The starting design is an antibody Fv that sits against a largely helical face of an antibiotic biosynthesis monooxygenase from Actinomadura.

Target sequence: MALPEPPYIAVYITSILSDDLDGYDELNDQMVKLSEEQPGYLGRESLPGEGNEERVVIYWRDLESLKGWRLHPEHQVAMRAGRERYYTSYDIRVTRVEREYGFRRDPAG

Starting design: VH: QVQLVQSGAEVKKPGSSVKVSCKASGYTFNGYTISWVRQAPGQGLEWIGGIHALVGIANYNAKFQGRVTITVDKSTTTAYMELSSLRSEDTAVYFCARRSVLYSRGGFGVWGQGTTVTVSS VL: DIQMTQSPSSLSASVGDRVTITCKASQSVYYYLAWYQQKPGKAPKFLIYAASSRESGVPDRFSGSGSGTDFTLTISSLQPEDFATYFCQQGSSYPFTFGQGTKLEIK

Folding the sequences together gives this model.
Amino acid sequence: MALPEPPYIAVYITSILSDDLDGYDELNDQMVKLSEEQPGYLGRESLPGEGNEERVVIYWRDLESLKGWRLHPEHQVAMRAGRERYYTSYDIRVTRVEREYGFRRDPAG
Amino acid sequence: QVQLVQSGAEVKKPGSSVKVSCKASGYTFNGYTISWVRQAPGQGLEWIGGIHALVGIANYNAKFQGRVTITVDKSTTTAYMELSSLRSEDTAVYFCARRSVLYSRGGFGVWGQGTTVTVSS
Amino acid sequence: DIQMTQSPSSLSASVGDRVTITCKASQSVYYYLAWYQQKPGKAPKFLIYAASSRESGVPDRFSGSGSGTDFTLTISSLQPEDFATYFCQQGSSYPFTFGQGTKLEIK
Repeated sequence: MALPEPPYIAVYITSILSDDLDGYDELNDQMVKLSEEQPGYLGRESLPGEGNEERVVIYWRDLESLKGWRLHPEHQVAMRAGRERYYTSYDIRVTRVEREYGFRRDPAG
Repeated sequence: QVQLVQSGAEVKKPGSSVKVSCKASGYTFNGYTISWVRQAPGQGLEWIGGIHALVGIANYNAKFQGRVTITVDKSTTTAYMELSSLRSEDTAVYFCARRSVLYSRGGFGVWGQGTTVTVSS
Repeated sequence: DIQMTQSPSSLSASVGDRVTITCKASQSVYYYLAWYQQKPGKAPKFLIYAASSRESGVPDRFSGSGSGTDFTLTISSLQPEDFATYFCQQGSSYPFTFGQGTKLEIK
């Protein structure tokens, strides 16, 4: 996944799944595909979780793009389904990436 | 082919209820929402409410909340709208329409043929 | 509720004319704006979604533009089959709302 030069938005979501997961995977797949169509969507990645914990980071170009996604009518239905059925809790942190840098080791030397 | 086929015309007395059906075919029912939109004679379009076919969660225009119930039956791929305490101003053509969840099209891509509901004494 | 106001309410034009219809939202609807064509006795026909994207099968002469609060539908070269009433509709927030309509009459 290739992200643009900073700044951009990284949204960290940690969710604790409930016992009622009928339709969850299909709804989640719908929301993933829908989010990929939104202006300002940059990408997403799963992070390791334990037990019934799910962790994801979703990247957005800016706060305005994120606001558009948060207010999307179909996404609002899915969030309501989450609060009523699929999650016992969730935590969302909206962050702005100011800088990035890294290292890559050459496998042959 | 994708179709929404609605139940037939209804003539009702004030104070009664009407239940209109919308049978969907030709597509994956769970991937869409079904909405109800009405049009009084010579008037514009008014959104009544809608329902997510997969999870069964409905949203209503506050004007109708308390008088309207929207449901789905996934086994028959049919949506229903029931409007109670009917008044003469509820006389309209009632349309069902679907909206894709997977493709953010922003609107209602497929419409039923309409059901005329006439409320008169 | 988000109020959608269309201009003009009615319009007469000749075959071949360029026609514009505007739609103004009382608050931002971002790009969640759709346009429909409706002929008498028929269900609305979906034309434009996401403010500017044409639905499959819609002729190239129909185009949409705008974002936020101000939107335009343009018919670049009017054809006889284009006489109809045109509606905008916001899909940004519940309740979804429609403009009052623009009746396009062909001279």

All structures here are computed, and every verdict on binding comes from a predicted rating of the interface, not a measurement. Residues are numbered sequentially along each chain.

CDR-H2 reaches from target Glu26 and Leu27 across to Val77, Arg80 and Ala81, while CDR-H3 meets target Gln30 and Glu74. The light chain lies alongside, around target Gln38, Pro39 and Pro73. This design is the first lead, and each mutant is made from, and compared with, the current lead.

## Heavy Asn30 to Arg, light Ser92 to Leu

Heavy Asn30 hydrogen-bonds through its backbone to target Gln30, and light Ser92 grazes target Leu71 and Pro73. The double mutant is disfavored by the calculation. No reliable pose emerges; either larger side chain might crowd the interface.

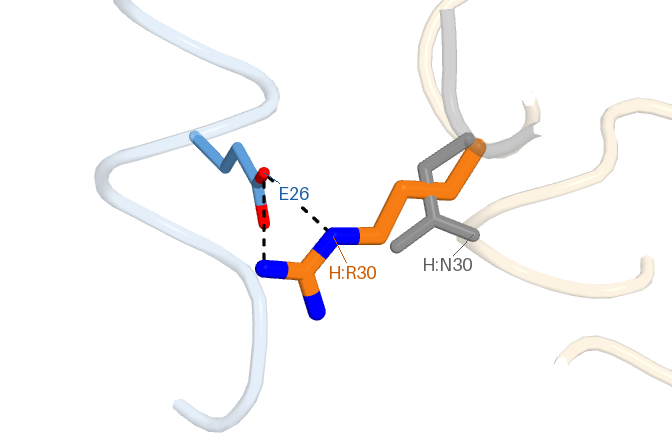
Heavy Asn30 (gray) to Arg (orange), with target Glu26 in blue. Throughout, dashed lines are the polar contacts of just the one model drawn; a bond that most other predictions lack is treated as absent in the text.

## Heavy Ile57 to Val, light Tyr30 to Ala

Heavy Ile57 rests on target Val77, Arg80 and Ala81, and light Tyr30 on target Lys67 and Leu71. Shortening both is inferior by the score. The placement becomes uncertain, and lost packing at either site could be responsible.

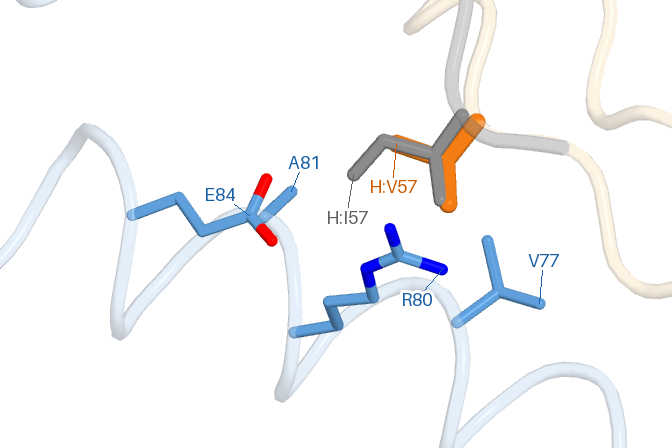
Heavy Ile57 to Val, with target Val77, Arg80, Ala81 and Glu84.

## Heavy Ser104 to Pro

Heavy Ser104, in CDR-H3, only brushes target Leu34 and Gln38. The calculation favors proline, and this mutant becomes the current lead. The ring settles against target Leu34, although heavy Val101 loses touch with target Glu74, and light Tyr94 with target Val77. Proline probably offers leucine a better nonpolar partner while stiffening the loop.

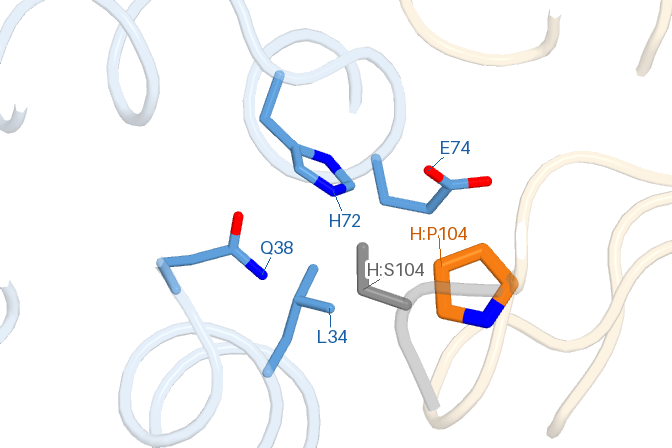
Heavy Ser104 to Pro, with target Leu34, Gln38, His72 and Glu74.

## Heavy Asn59 to Glu

In the current lead, heavy Asn59 of CDR-H2 makes only glancing contact with target Val77 and Arg80. Glutamate is superior by the score and is carried forward. It forms a salt bridge with Arg80, and the contacts lost in the previous step return. Charge pairing is the likely benefit.

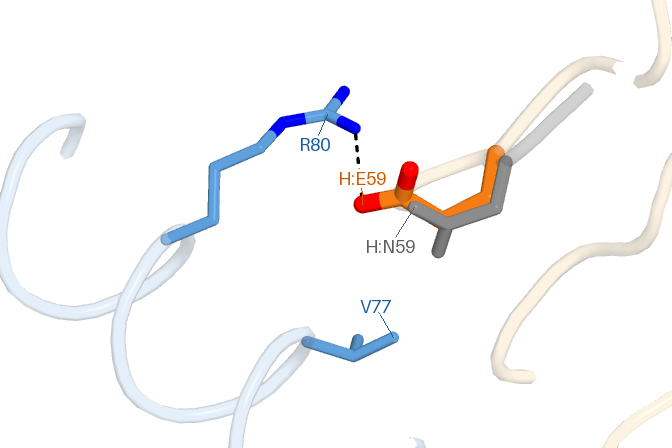
Heavy Asn59 to Glu, with target Val77 and Arg80.

## Light Tyr94 to Phe

Light Tyr94, in CDR-L3, lies against target Pro73 and Val77. Removing its hydroxyl is disfavored by the calculation. Phenylalanine keeps both contacts, and heavy Arg105 gains a salt bridge to target Glu37, so the contacts do not explain the decline.

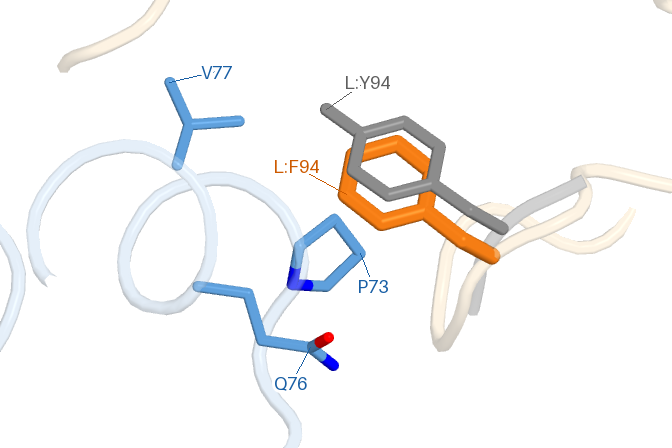
Light Tyr94 to Phe, with target Pro73, Gln76 and Val77.

## Heavy Arg99 to Gly

Heavy Arg99, in CDR-H3, leans on target Glu74 and forms a salt bridge with it. By the score, the glycine mutant is far inferior. It has no dependable pose, plausibly because the acid loses its partner and the loop becomes more flexible.

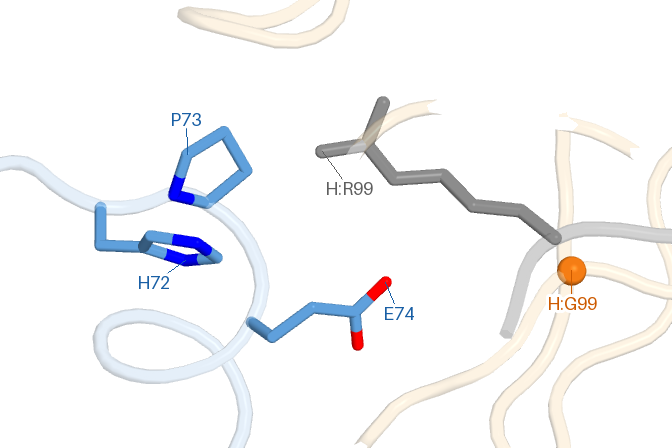
Heavy Arg99 to Gly, with target His72, Pro73 and Glu74.

## Heavy Pro104 to Ser

Heavy Pro104, which contacts target Leu34, reverts to serine with heavy Glu59 now present. The calculation disfavors the reversion. Serine still touches Leu34 and adds a hydrogen bond to target His72, but heavy Arg99 and Val101 no longer pack against target Glu74. This suggests that proline's shaping of the loop outweighs an extra polar contact.

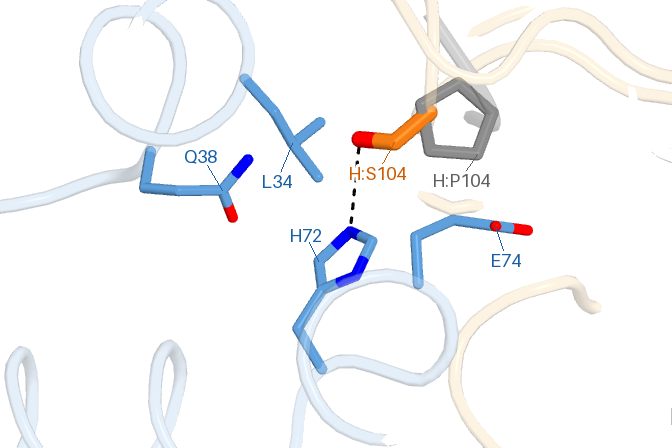
Heavy Pro104 to Ser, with target Leu34, Gln38, His72 and Glu74.

## Heavy Thr33 to Arg

Heavy Thr33, in CDR-H1, just reaches target Glu74. Arginine here is strongly disfavored by the calculation. The complex cannot be placed with confidence. Despite the complementary charge, there may be no room beside an acid already paired with heavy Arg99.

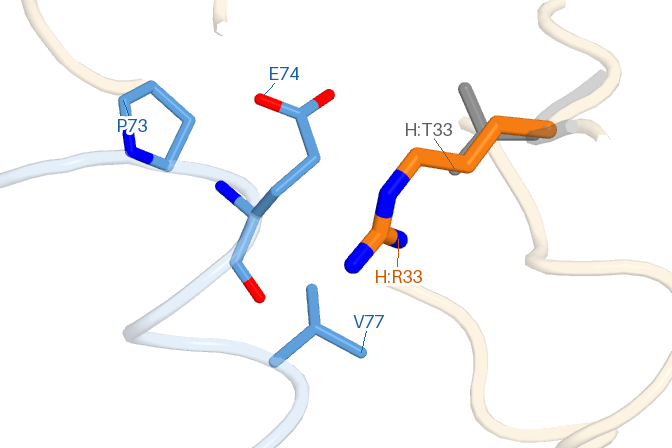
Heavy Thr33 to Arg, overlaid on the lead's pose, with target Pro73, Glu74 and Val77.

## Heavy Leu54 to Tyr

Heavy Leu54, in CDR-H2, nestles against target Glu26 and Leu27. Tyrosine proves far inferior by the score. No trustworthy pose results, perhaps because the long, rigid ring cannot fit against this helix.

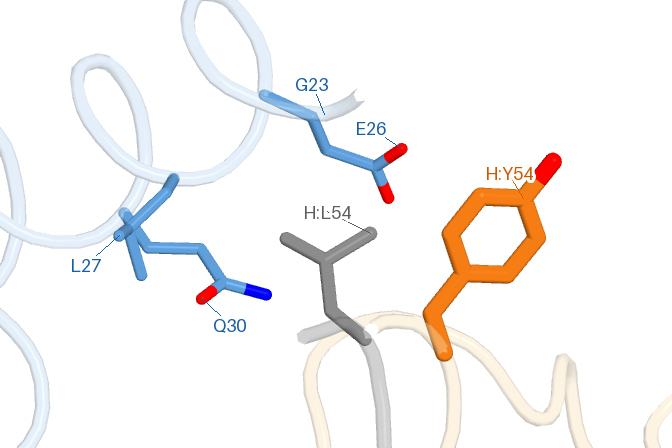
Heavy Leu54 to Tyr, overlaid on the lead's pose, with target Gly23, Glu26, Leu27 and Gln30.

## Heavy Val101 to Ser

Heavy Val101, in CDR-H3, touches both target Gln30 and Glu74. The calculation heavily disfavors serine. The pose is left in doubt; a small polar group probably fails to fill the space that valine occupies between the helices.

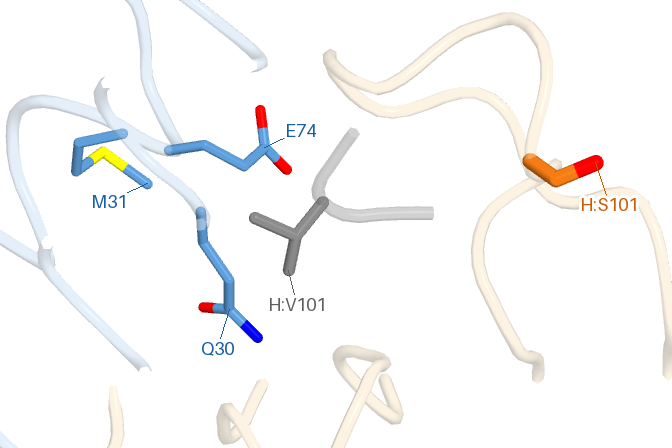
Heavy Val101 to Ser, overlaid on the lead's pose, with target Gln30, Met31 and Glu74.

## Heavy Val55 to Trp

Heavy Val55, in CDR-H2, sits against target Leu27 and Tyr86. With tryptophan, the design is greatly inferior by the score. It finds no convincing placement, suggesting that this nonpolar site is too tight for an indole ring.

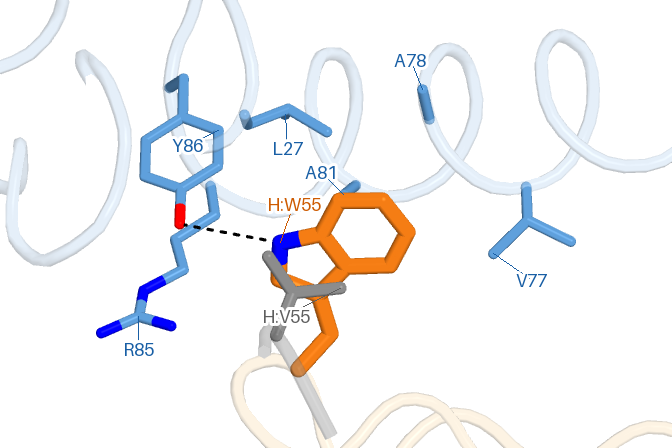
Heavy Val55 to Trp, with target residues including Leu27, Ala81, Arg85 and Tyr86.

## Heavy Gly31 to Ser, light Tyr94 to Phe

Heavy Gly31, in CDR-H1, skims target Gln30, while light Tyr94 covers target Pro73 and Val77. The pair is strongly disfavored by the calculation and yields no reliable pose. The light mutation alone cost less, so serine probably adds to the harm, perhaps where only glycine's size or backbone freedom fits.

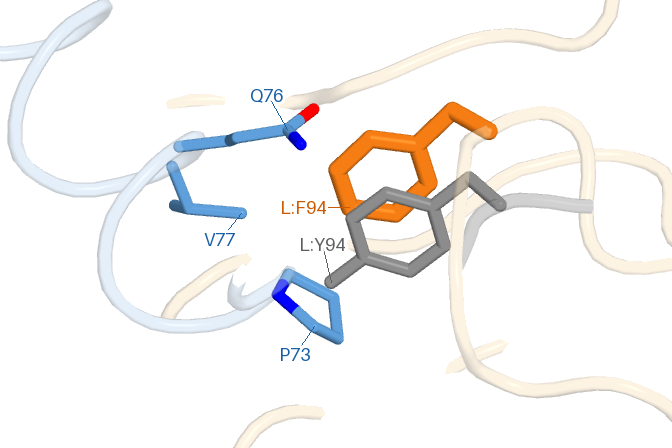
Light Tyr94 to Phe in the double mutant, with target Pro73, Gln76 and Val77.

## Light Tyr30 to Phe, light Ser93 to Ala

In the current lead, light Tyr30 hydrogen-bonds to target Glu64, and light Ser93 grazes target Pro73. The score is essentially unchanged, and neither mutation is kept. Phenylalanine has no steady target contact, while alanine still grazes Pro73. The lost hydrogen bond appears to contribute little.

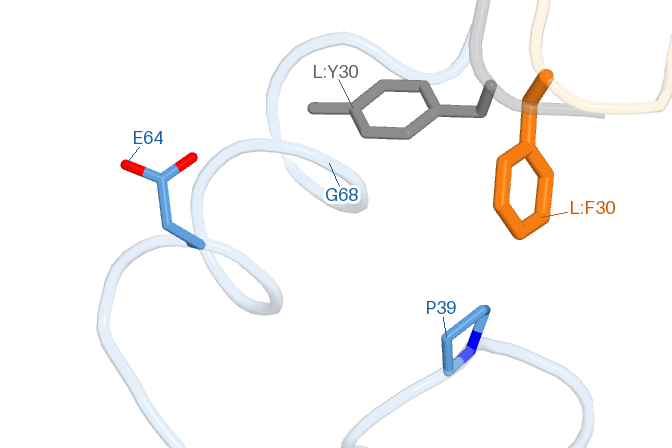
Light Tyr30 to Phe, with target Pro39, Glu64 and Gly68.

## Light Tyr32 to Leu

Light Tyr32, in CDR-L1, hydrogen-bonds to target Gln38. Leucine comes out about level by the score, and the current lead stands. The new side chain makes no lasting target contact. Water may satisfy the glutamine about as well as tyrosine does.

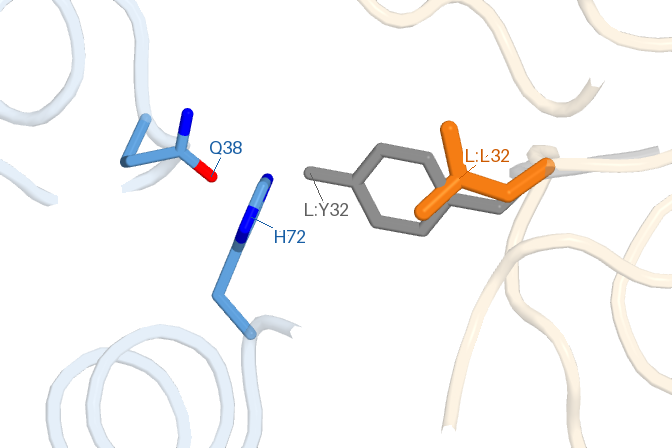
Light Tyr32 to Leu, with target Gln38 and His72.

## Light Tyr94 to Leu

The ring of light Tyr94 spans target Pro73 and Val77. Its aliphatic replacement is inferior by the score. Leucine reaches only Pro73, although the backbone of heavy Val55 gains a hydrogen bond to target Arg85. A ring may cover this patch better, but coverage cannot explain the earlier decline with phenylalanine.

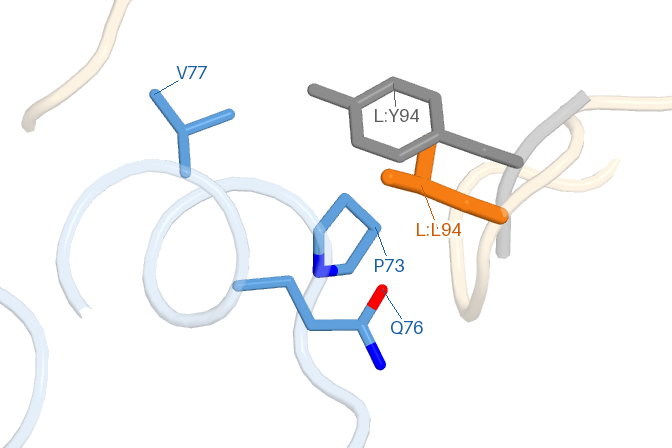
Light Tyr94 to Leu, with target Pro73, Gln76 and Val77.

## Heavy Leu102 to Val, light Tyr94 to Phe

Heavy Leu102, in CDR-H3, lies along target Gln30 and Lys33, and light Tyr94 against target Pro73 and Val77. The calculation favors this pair, and both mutations enter the current lead. Each position keeps its partners, and heavy Glu59 adds contact with target Val77. Since phenylalanine alone was disfavored, the gain presumably comes from valine or from the combination. Valine's branching might steady the loop, but it is never tested alone.

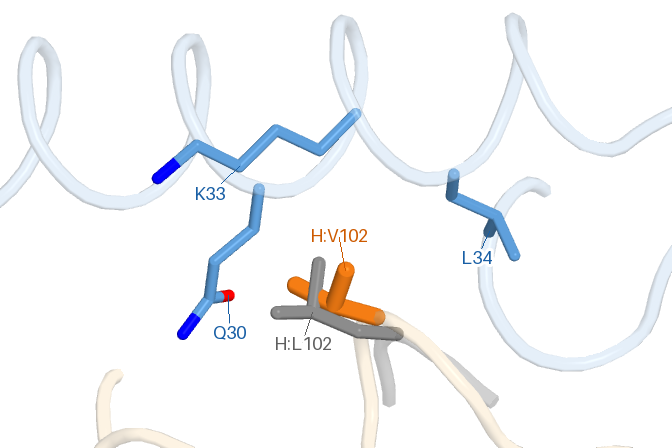
Heavy Leu102 to Val, with target Gln30, Lys33 and Leu34.

## Heavy His52 to Phe

Heavy His52, in CDR-H2, hydrogen-bonds to target Gln30 and rests on target Val77. The calculation has no clear preference, so histidine stays. Phenylalanine gives up the hydrogen bond and lies against target Glu74 and Val77; the added packing may offset the loss.

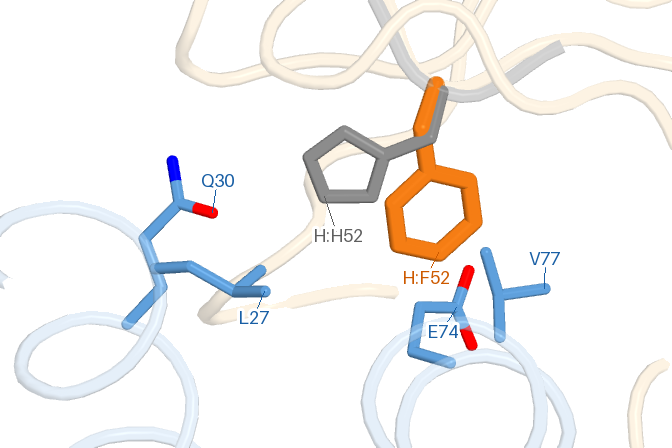
Heavy His52 to Phe, with target Leu27, Gln30, Glu74 and Val77.

## The resulting design

The best design carries heavy Asn59 to Glu, Leu102 to Val and Ser104 to Pro, with light Tyr94 to Phe. It is far superior to the start by the score, and its interface is predicted with moderate confidence.

Final design: VH: QVQLVQSGAEVKKPGSSVKVSCKASGYTFNGYTISWVRQAPGQGLEWIGGIHALVGIAEYNAKFQGRVTITVDKSTTTAYMELSSLRSEDTAVYFCARRSVVYPRGGFGVWGQGTTVTVSS VL: DIQMTQSPSSLSASVGDRVTITCKASQSVYYYLAWYQQKPGKAPKFLIYAASSRESGVPDRFSGSGSGTDFTLTISSLQPEDFATYFCQQGSSFPFTFGQGTKLEIK

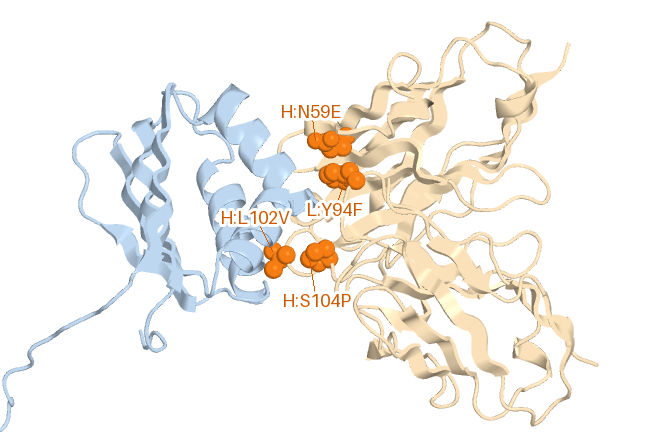
The final complex, with the target pale blue, the binder pale orange and side chains that differ from the start as orange spheres.

## What this target wants

The predictions favor an interface carried mainly by the heavy chain, with complementary charges at two sites: heavy Arg99 for target Glu74, and heavy Glu59 for target Arg80. Around them, they favor modest nonpolar side chains: heavy Leu54 and Val55 at target Leu27, heavy Val101 and Val102 at target Gln30, and heavy Pro104 at target Leu34. Heavy position 52 accepts histidine or phenylalanine.

On the light chain, the predictions prefer an aromatic ring at position 94 over target Pro73 and Val77, with phenylalanine favored only alongside heavy Val102. The hydrogen bonds of light Tyr30 and Tyr32 each appear dispensable. The calculations argue most strongly against adding bulk at heavy positions 33, 54, 55 and probably 31, and against stripping the charge from heavy Arg99 or the nonpolar surface from heavy Val101.